# Mutating a minibinder against an NlpC/P60 protein

The target was an NlpC/P60 domain-containing protein from an unclassified Endozoicomonas, possibly just one domain of it. Its binding site combined several loops with parts of helices and strands.

Target sequence: MNIIPYLDRYWKKGEYDCWSLVREVYRQEAGIDLPVIVVDVDNLRDVLRAFTDEHNLSCWHPVPEPEHLCLAFFSPGRHHTTHCGIWLDIADGRFLHLPRNSFTVCEDRQGLERGGWVNPSFYRYSASSGVS

Starting minibinder, 71 residues: GISEIRRGVEAVRANPFSEDLLNKTFNLFQDYAPVLRRMGGTAEGDRARREHARLWNQLEDIREAADAAAQ

Structure prediction before any mutation:
């Protein structure tokens, strides 16, 4: 997988955020068109809703270990998710994600933690909603 | 900085039902993330990262307690 096209993406409130990157990667690499999810990124409750809403999560199934292209959820601490990205099976595992006010980052777990993101959890996409 | 985040958490603790204070403080956390990344790999950076996480956990504890009390 060639990640270089994604590295030029820059975060822009209301136009291109962490979910926008995930959508672009899924469209380009898997041919899957994920839905737009509108979030006020300055509103904590709206951000938390976006990551916990059952409708948003209906096609995502938790997995205990990361898999290529799986969705990764991140938290600044021990509480709920406020950020997301994609785990890639390259160079013994890399996280591709778009932090606020930044270009896209591709980094290992240690790099993720340097940026303040801990406790990644992983989700596999399946078009078959409601099936465990 | 981290001092502003700490003051924000203290303000939310004093007024835990204010959504405006909650969101202003949340945005201080988000704006600090590039600073943490730049400081990474130093002793100062490690201390700042731990304090950032500690303050985040406090903010969310306050929010969750306030939400439970409002039920």
């Amino acid at each position: 997988m060639n990640i270089i096209p994604y590295l030029d993406r820059y975060w822009k409130k209301g136009e291109y955020d962490c979910w926008s990157l995930v959508r672009e990667v899924y469209r380009q690499e898997a041919g899957i068109d994920l839905p737009v999810i509108v979030v006020d990124v300055d509103n904590l409750r709206d951000v938390l809703r976006a990551f916990t809403d059952e409708h948003n999560l209906s096609c995502w199934h938790p997995v205990p270990e990361p898999e290529h292209l799986c969705l990764a959820f991140f938290s600044p601490g021990r509480h709920h998710t406020t950020h997301c990205g994609i785990w890639l099976d390259i160079a013994d595992g890399r996280f591709l994600h778009l932090p606020r006010n930044s270009f896209t980052v591709c980094e290992d777990r240690q790099g993720l933690e340097r940026g303040g993101w801990v406790n990644p959890s992983f989700y596999r996409y399946s078009a078959s909603s409601g099936v465990s | 900085g981290i001092s502003e985040i700490r003051r924000g958490v203290e303000a939310v603790r004093a007024n835990p039902f204010s959504e405006d204070l909650l969101n202003k403080t949340f945005n201080l956390f988000q704006d600090y993330a590039p600073v943490l990344r730049r400081m990474g790999g130093t002793a100062e950076g490690d201390r700042a990262r731990r304090e950032h996480a500690r303050l985040w956990n406090q903010l969310e504890d306050i929010r969750e307690a306030a939400d439970a009390a409002a039920q």

The binder's second helix lay against target V41 to V47, R100, E107 and G115, while its third met target R45 and the loop around R78. A script chose the mutations, building each candidate on the current lead, the best design so far. All structures and binding changes came from a computational model, and none were measured.

## Candidate 1

A11I/L22Y/A48I/A53F made binding far less likely, by the model. In helix 2, binder Y22 kept leucine's packing against target L44 and added a hydrogen bond to target H80. In helix 3, F53 reached target G77 and V118, while neither new isoleucine made steady contact. These contacts did not explain the loss.

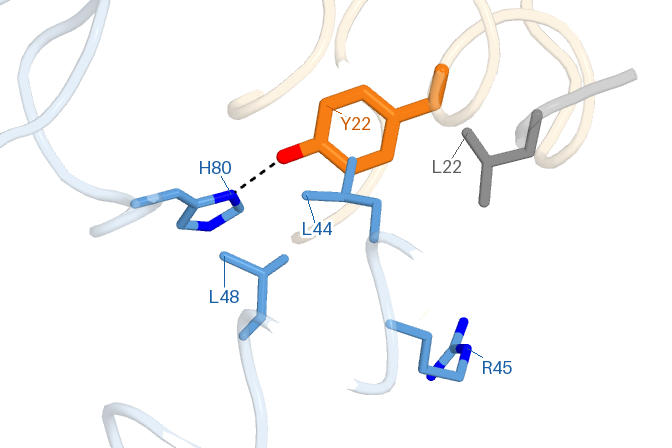
L22Y near target L44 and H80, with the old side chain gray, the new one orange and target residues blue. Dashes in these pictures mark polar contacts in a single prediction; the text counts only contacts that most of the models share.

## Candidate 2

R37E/R63L left the modelled chance of binding about the same, so the lead stayed. Binder E37 replaced a salt bridge to target E107 with a like-charge pairing, while L63 removed such a pairing with target R45. The two effects may have cancelled.

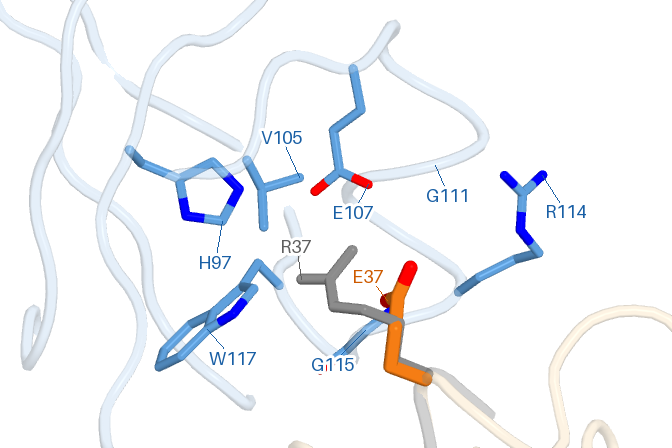
R37E beside target E107 and G115.

## Candidate 3

With E19M/N23S/D31N/G40D, the model rated binding far less likely. The binder lost its salt bridges to target R45 and R100, and the shorter S23 hydrogen-bonded to the target backbone at D42 instead of L44. A new bridge from the binder's loop residue D40 to target R114 apparently could not compensate.

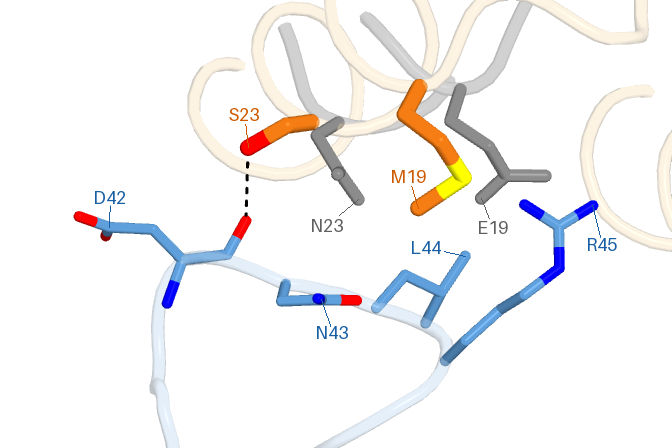
N23S and E19M near target D42, N43, L44 and R45.

## Candidate 4

W56H/N57W/E60I/R63Q, all in helix 3, gave a design predicted to be much less likely to bind. Binder H56 still touched target P76 but lost the larger tryptophan's contact with target T82. Binder W57 lay against target G77 and R78 without asparagine's hydrogen bond to the backbone. Either loss could have mattered.

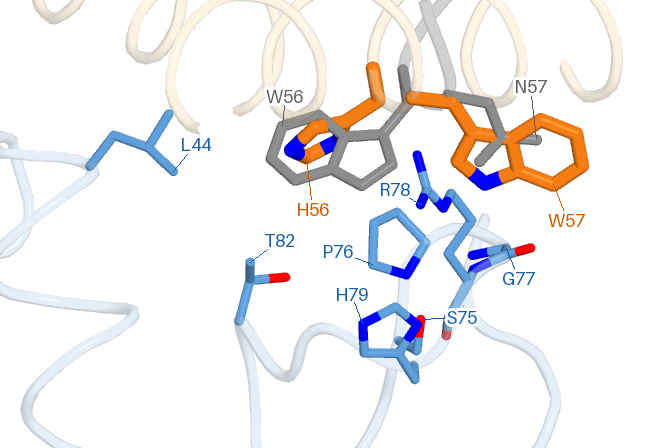
W56H and N57W near target P76, R78 and T82.

## Candidate 5

E19R/A33M/R37N/N57A lowered the predicted likelihood of binding. Binder M33 gained packing against target P76, G116 and W117. However, the other mutations removed salt bridges to target R45 and E107 and a hydrogen bond to target R78's backbone, which probably outweighed that gain.

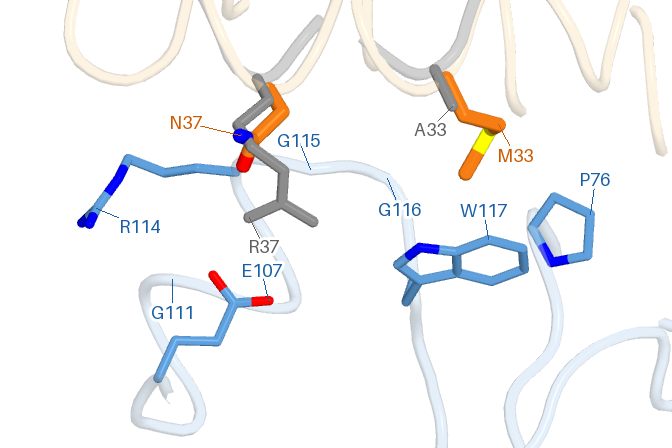
R37N and A33M near target P76, E107 and W117.

## Candidate 6

The Q30D/R49H/E60Y/R63Y candidate was far less likely to bind, by the model. Binder D30 traded a hydrogen bond to target V41's backbone for a salt bridge with target R100, and both tyrosines settled against target L48. Some packing against target R45 and V105 disappeared elsewhere, but no clear cause emerged.

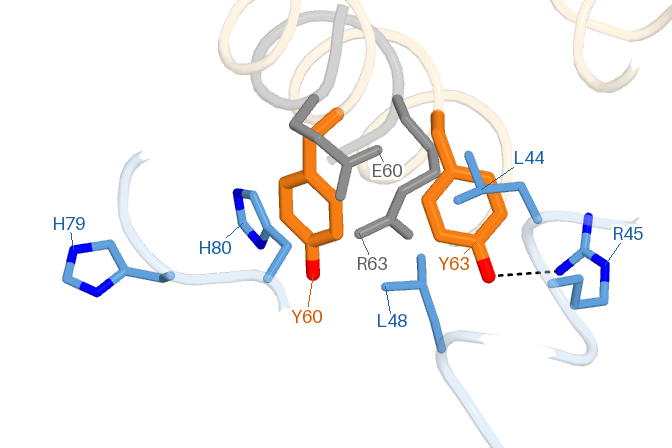
R63Y and E60Y around target R45, L48 and H80.

## Candidate 7

L22A/D61V sharply reduced the computed chance of binding. The model could not place this binder reliably, leaving its contacts unknown. In the current lead, L22 rested on target L44 and D61 paired with target R78. Alanine offered less hydrophobic surface, and valine no charge.

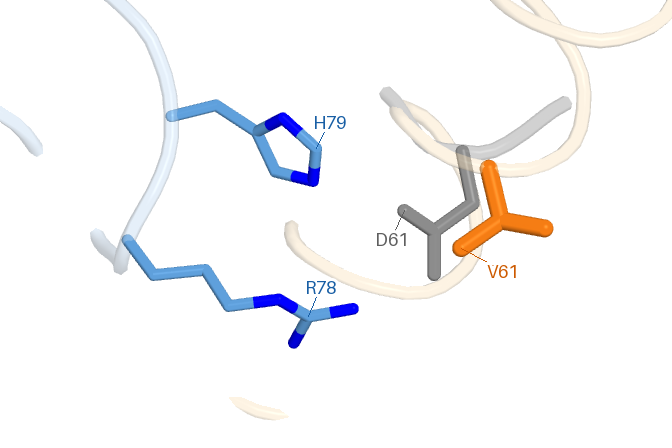
D61V overlaid on the lead's pose, near target R78 and H79.

## Candidate 8

After F26L/D31S/L36M/N57F, binding was predicted to be far less likely, and the pose was uncertain. Binder F26 had nestled against target D42, N43, L44 and V47, a patch leucine might fill poorly. The side chains that had bonded to target R100 and R78 from binder positions 31 and 57 were also replaced.

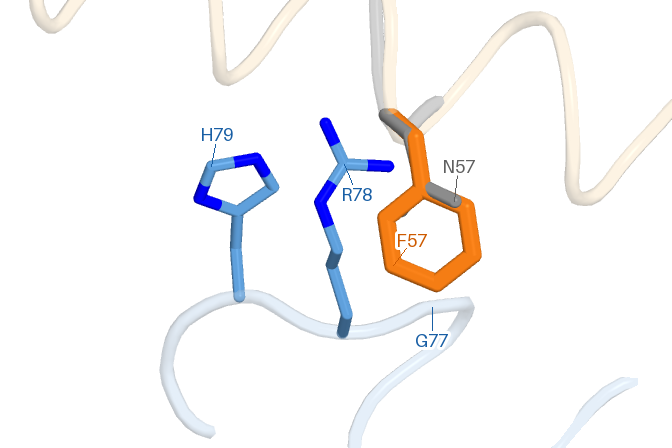
N57F placed on the lead's pose beside target G77, R78 and H79.

## Candidate 9

Q30Y/E60D was about as likely to bind as the current lead, by the model, and was not kept. Binder Y30 reached target W117 and hydrogen-bonded to the target backbone at T82 rather than V41. Binder position 60 shifted from target H79 to H80. Losing binder D31's bridge to target R100 may have offset any gains.

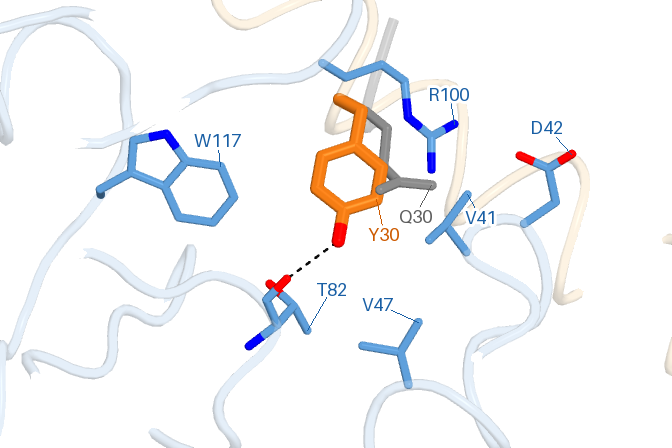
Q30Y among target V41, T82, R100 and W117.

## Candidate 10

For E19M/D31E/G41N/E64P, the modelled likelihood of binding fell steeply, and no dependable complex emerged. Methionine could not reproduce binder E19's salt bridge with target R45, and a proline at position 64 may have disrupted helix 3.

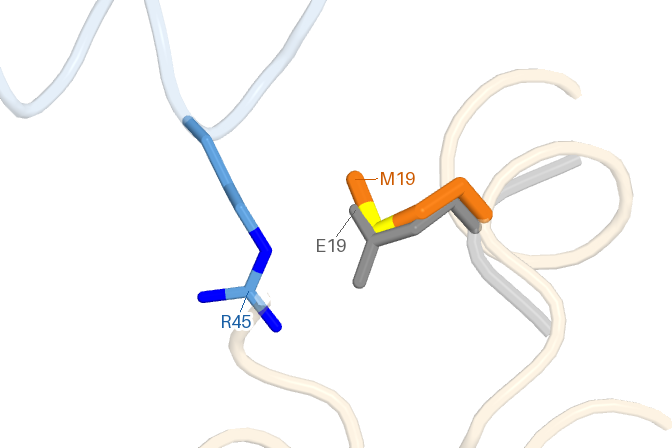
E19M superimposed on the lead's pose beside target R45.

## Candidate 11

N23H/L36V/H52F/D67S left the design far less likely to bind, according to the model, with no trustworthy placement. Binder N23 had hydrogen-bonded to target L44's backbone, L36 had touched target G115, and D67 had paired with target R45. Disturbing any of these might have contributed.

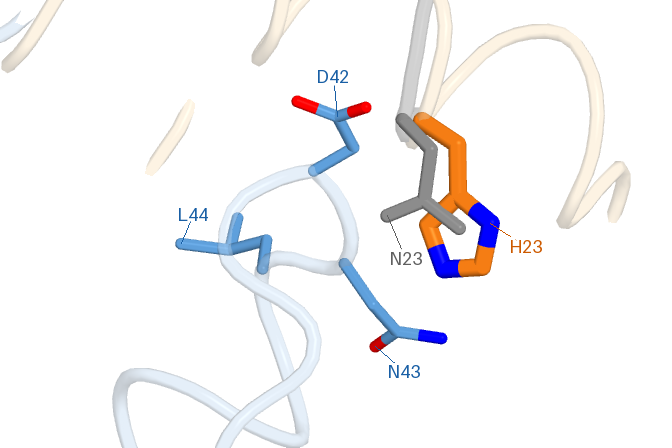
N23H laid onto the lead's pose near target D42, N43 and L44.

## Candidate 12

A33P/A53K made binding more likely, by the model, and this candidate became the current lead. Binder A33 had only grazed target G115, whereas proline's ring packed against target W117. Binder K53 just brushed the target.

Nearby, binder N27 gained a hydrogen bond to target R100, and binder Q30 switched its backbone partner from target V41 to T82. Proline may have reseated helix 2, though neither mutation was tested alone.

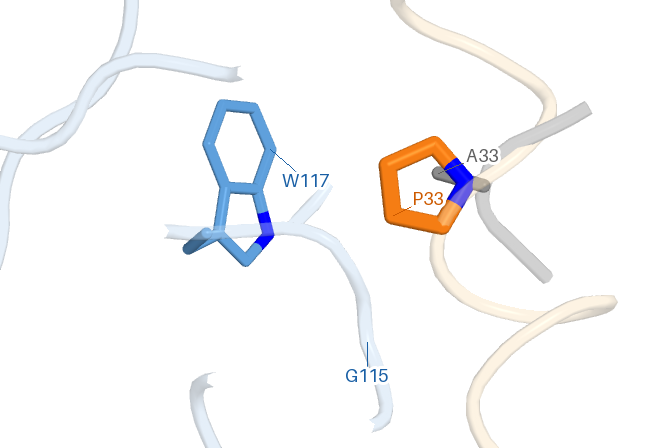
A33P beside target G115 and W117.

## Candidate 13

Adding L22Y/Y32F/R54D/R63L raised the predicted likelihood of binding, and all four were carried forward. Binder L63 gave up a hydrogen bond to target H80 but removed a positive charge beside target R45. Binder Y22 stayed against target L44, while F32 and D54 made no lasting contact. Elsewhere, binder E60 gained a bridge to target R78, and binder R37 and R49 hydrogen-bonded to target R114's backbone.

Charge relief plausibly helped. Still, L22Y and R63L had each appeared earlier without a gain, so the accompanying mutations probably mattered.

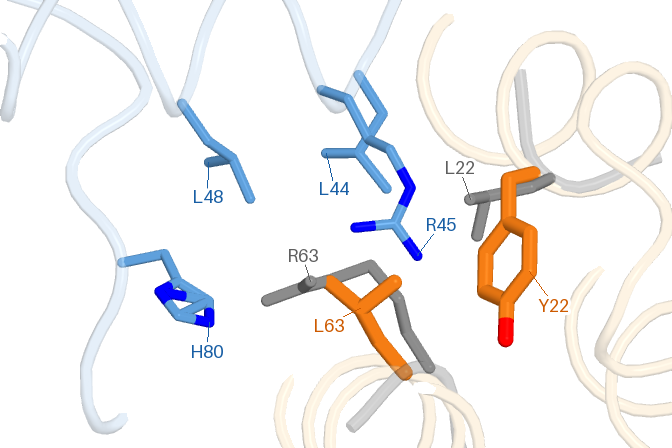
R63L and L22Y near target L44, R45, L48 and H80.

## Candidate 14

With Y22F/Q30K/R49A/E60N, the design was less likely to bind than the new lead, by the model. Binder F22 still met target L44, but A49 let go of target R114, and N60 lost glutamate's bonds to target R78, H79 and H80. Binder K30 left target T82 and paired with target D42, at the possible cost of repulsion from target R100.

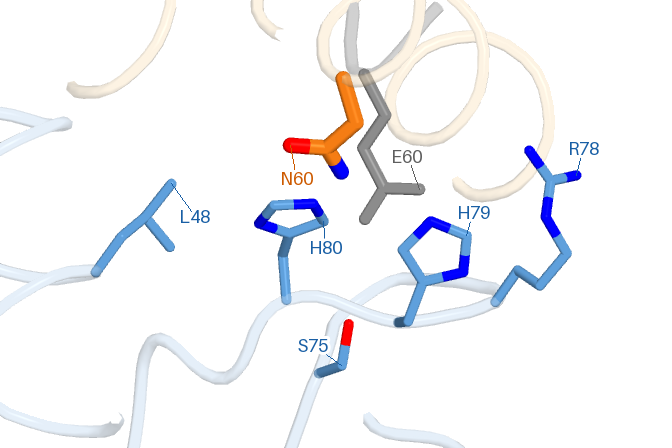
E60N near target R78, H79 and H80.

## Candidate 15

N27E/E60K reduced the modelled chance of binding. Binder E27 formed a salt bridge with target R100 but sat near the acidic target D42, whose backbone it no longer bonded. Binder K60 put a positive charge where glutamate had paired with target R78. Repulsion at either spot could explain the decline.

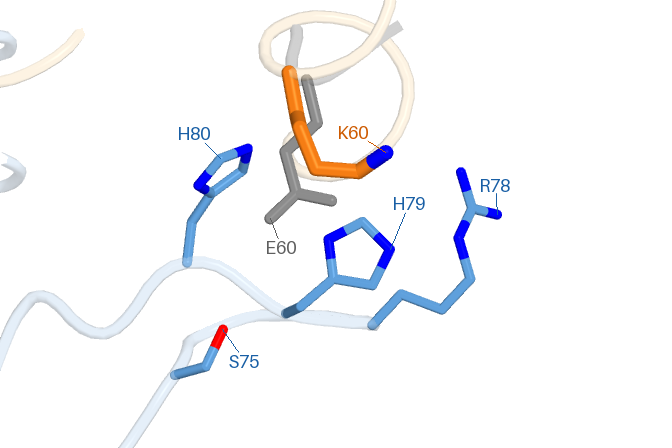
E60K beside target R78, H79 and H80.

## Candidate 16

A43E/H52Y made no real difference to the predicted likelihood of binding and was not retained. Binder Y52 packed against target P76 and G116, which histidine had only skimmed, while position 43 stayed out of the interface. The extra packing brought no evident benefit.

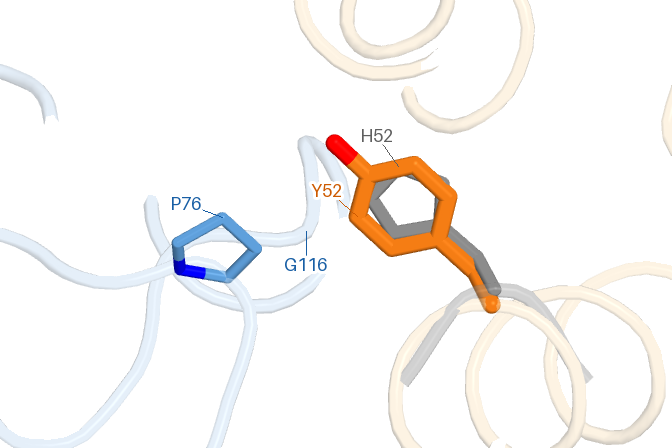
H52Y near target P76 and G116.

## What this target wants from a binder

Candidate 13 was the best overall, carrying L22Y/Y32F/A33P/A53K/R54D/R63L. By the model, it was far more likely to bind than the starting design, with a confidently predicted interface.

Final sequence: GISEIRRGVEAVRANPFSEDLYNKTFNLFQDFPPVLRRMGGTAEGDRARREHKDLWNQLEDILEAADAAAQ

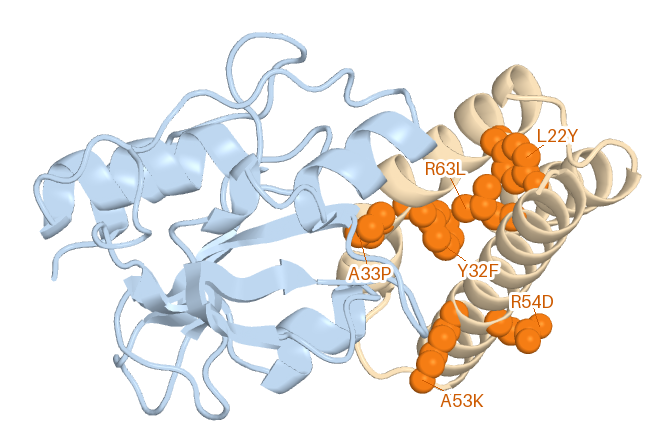
The final complex, with the target pale blue, the binder pale orange and mutated side chains as orange spheres.

Along helix 2, the predictions favored hydrophobic packing: binder Y22 and F26 against target L44, P33 against target W117, and L36 against target G115. Between them, the amides of binder N23, N27 and Q30 hydrogen-bonded to the target backbone. In helix 3, the large aromatic W56 covered target P76, G77 and T82.

They also favored acids facing the target's arginines: binder E19 and D67 for R45, D31 for R100, and E60 and D61 for R78. Binder arginines had their own places, R37 at target E107 and R49 at target R114's backbone.

The predictions argued against putting positive charge beside target R45 or R78, stripping away those acids, shrinking binder positions 22, 26 or 56, and placing proline late in helix 3. Because every candidate combined mutations, these preferences remain inferences about individual positions.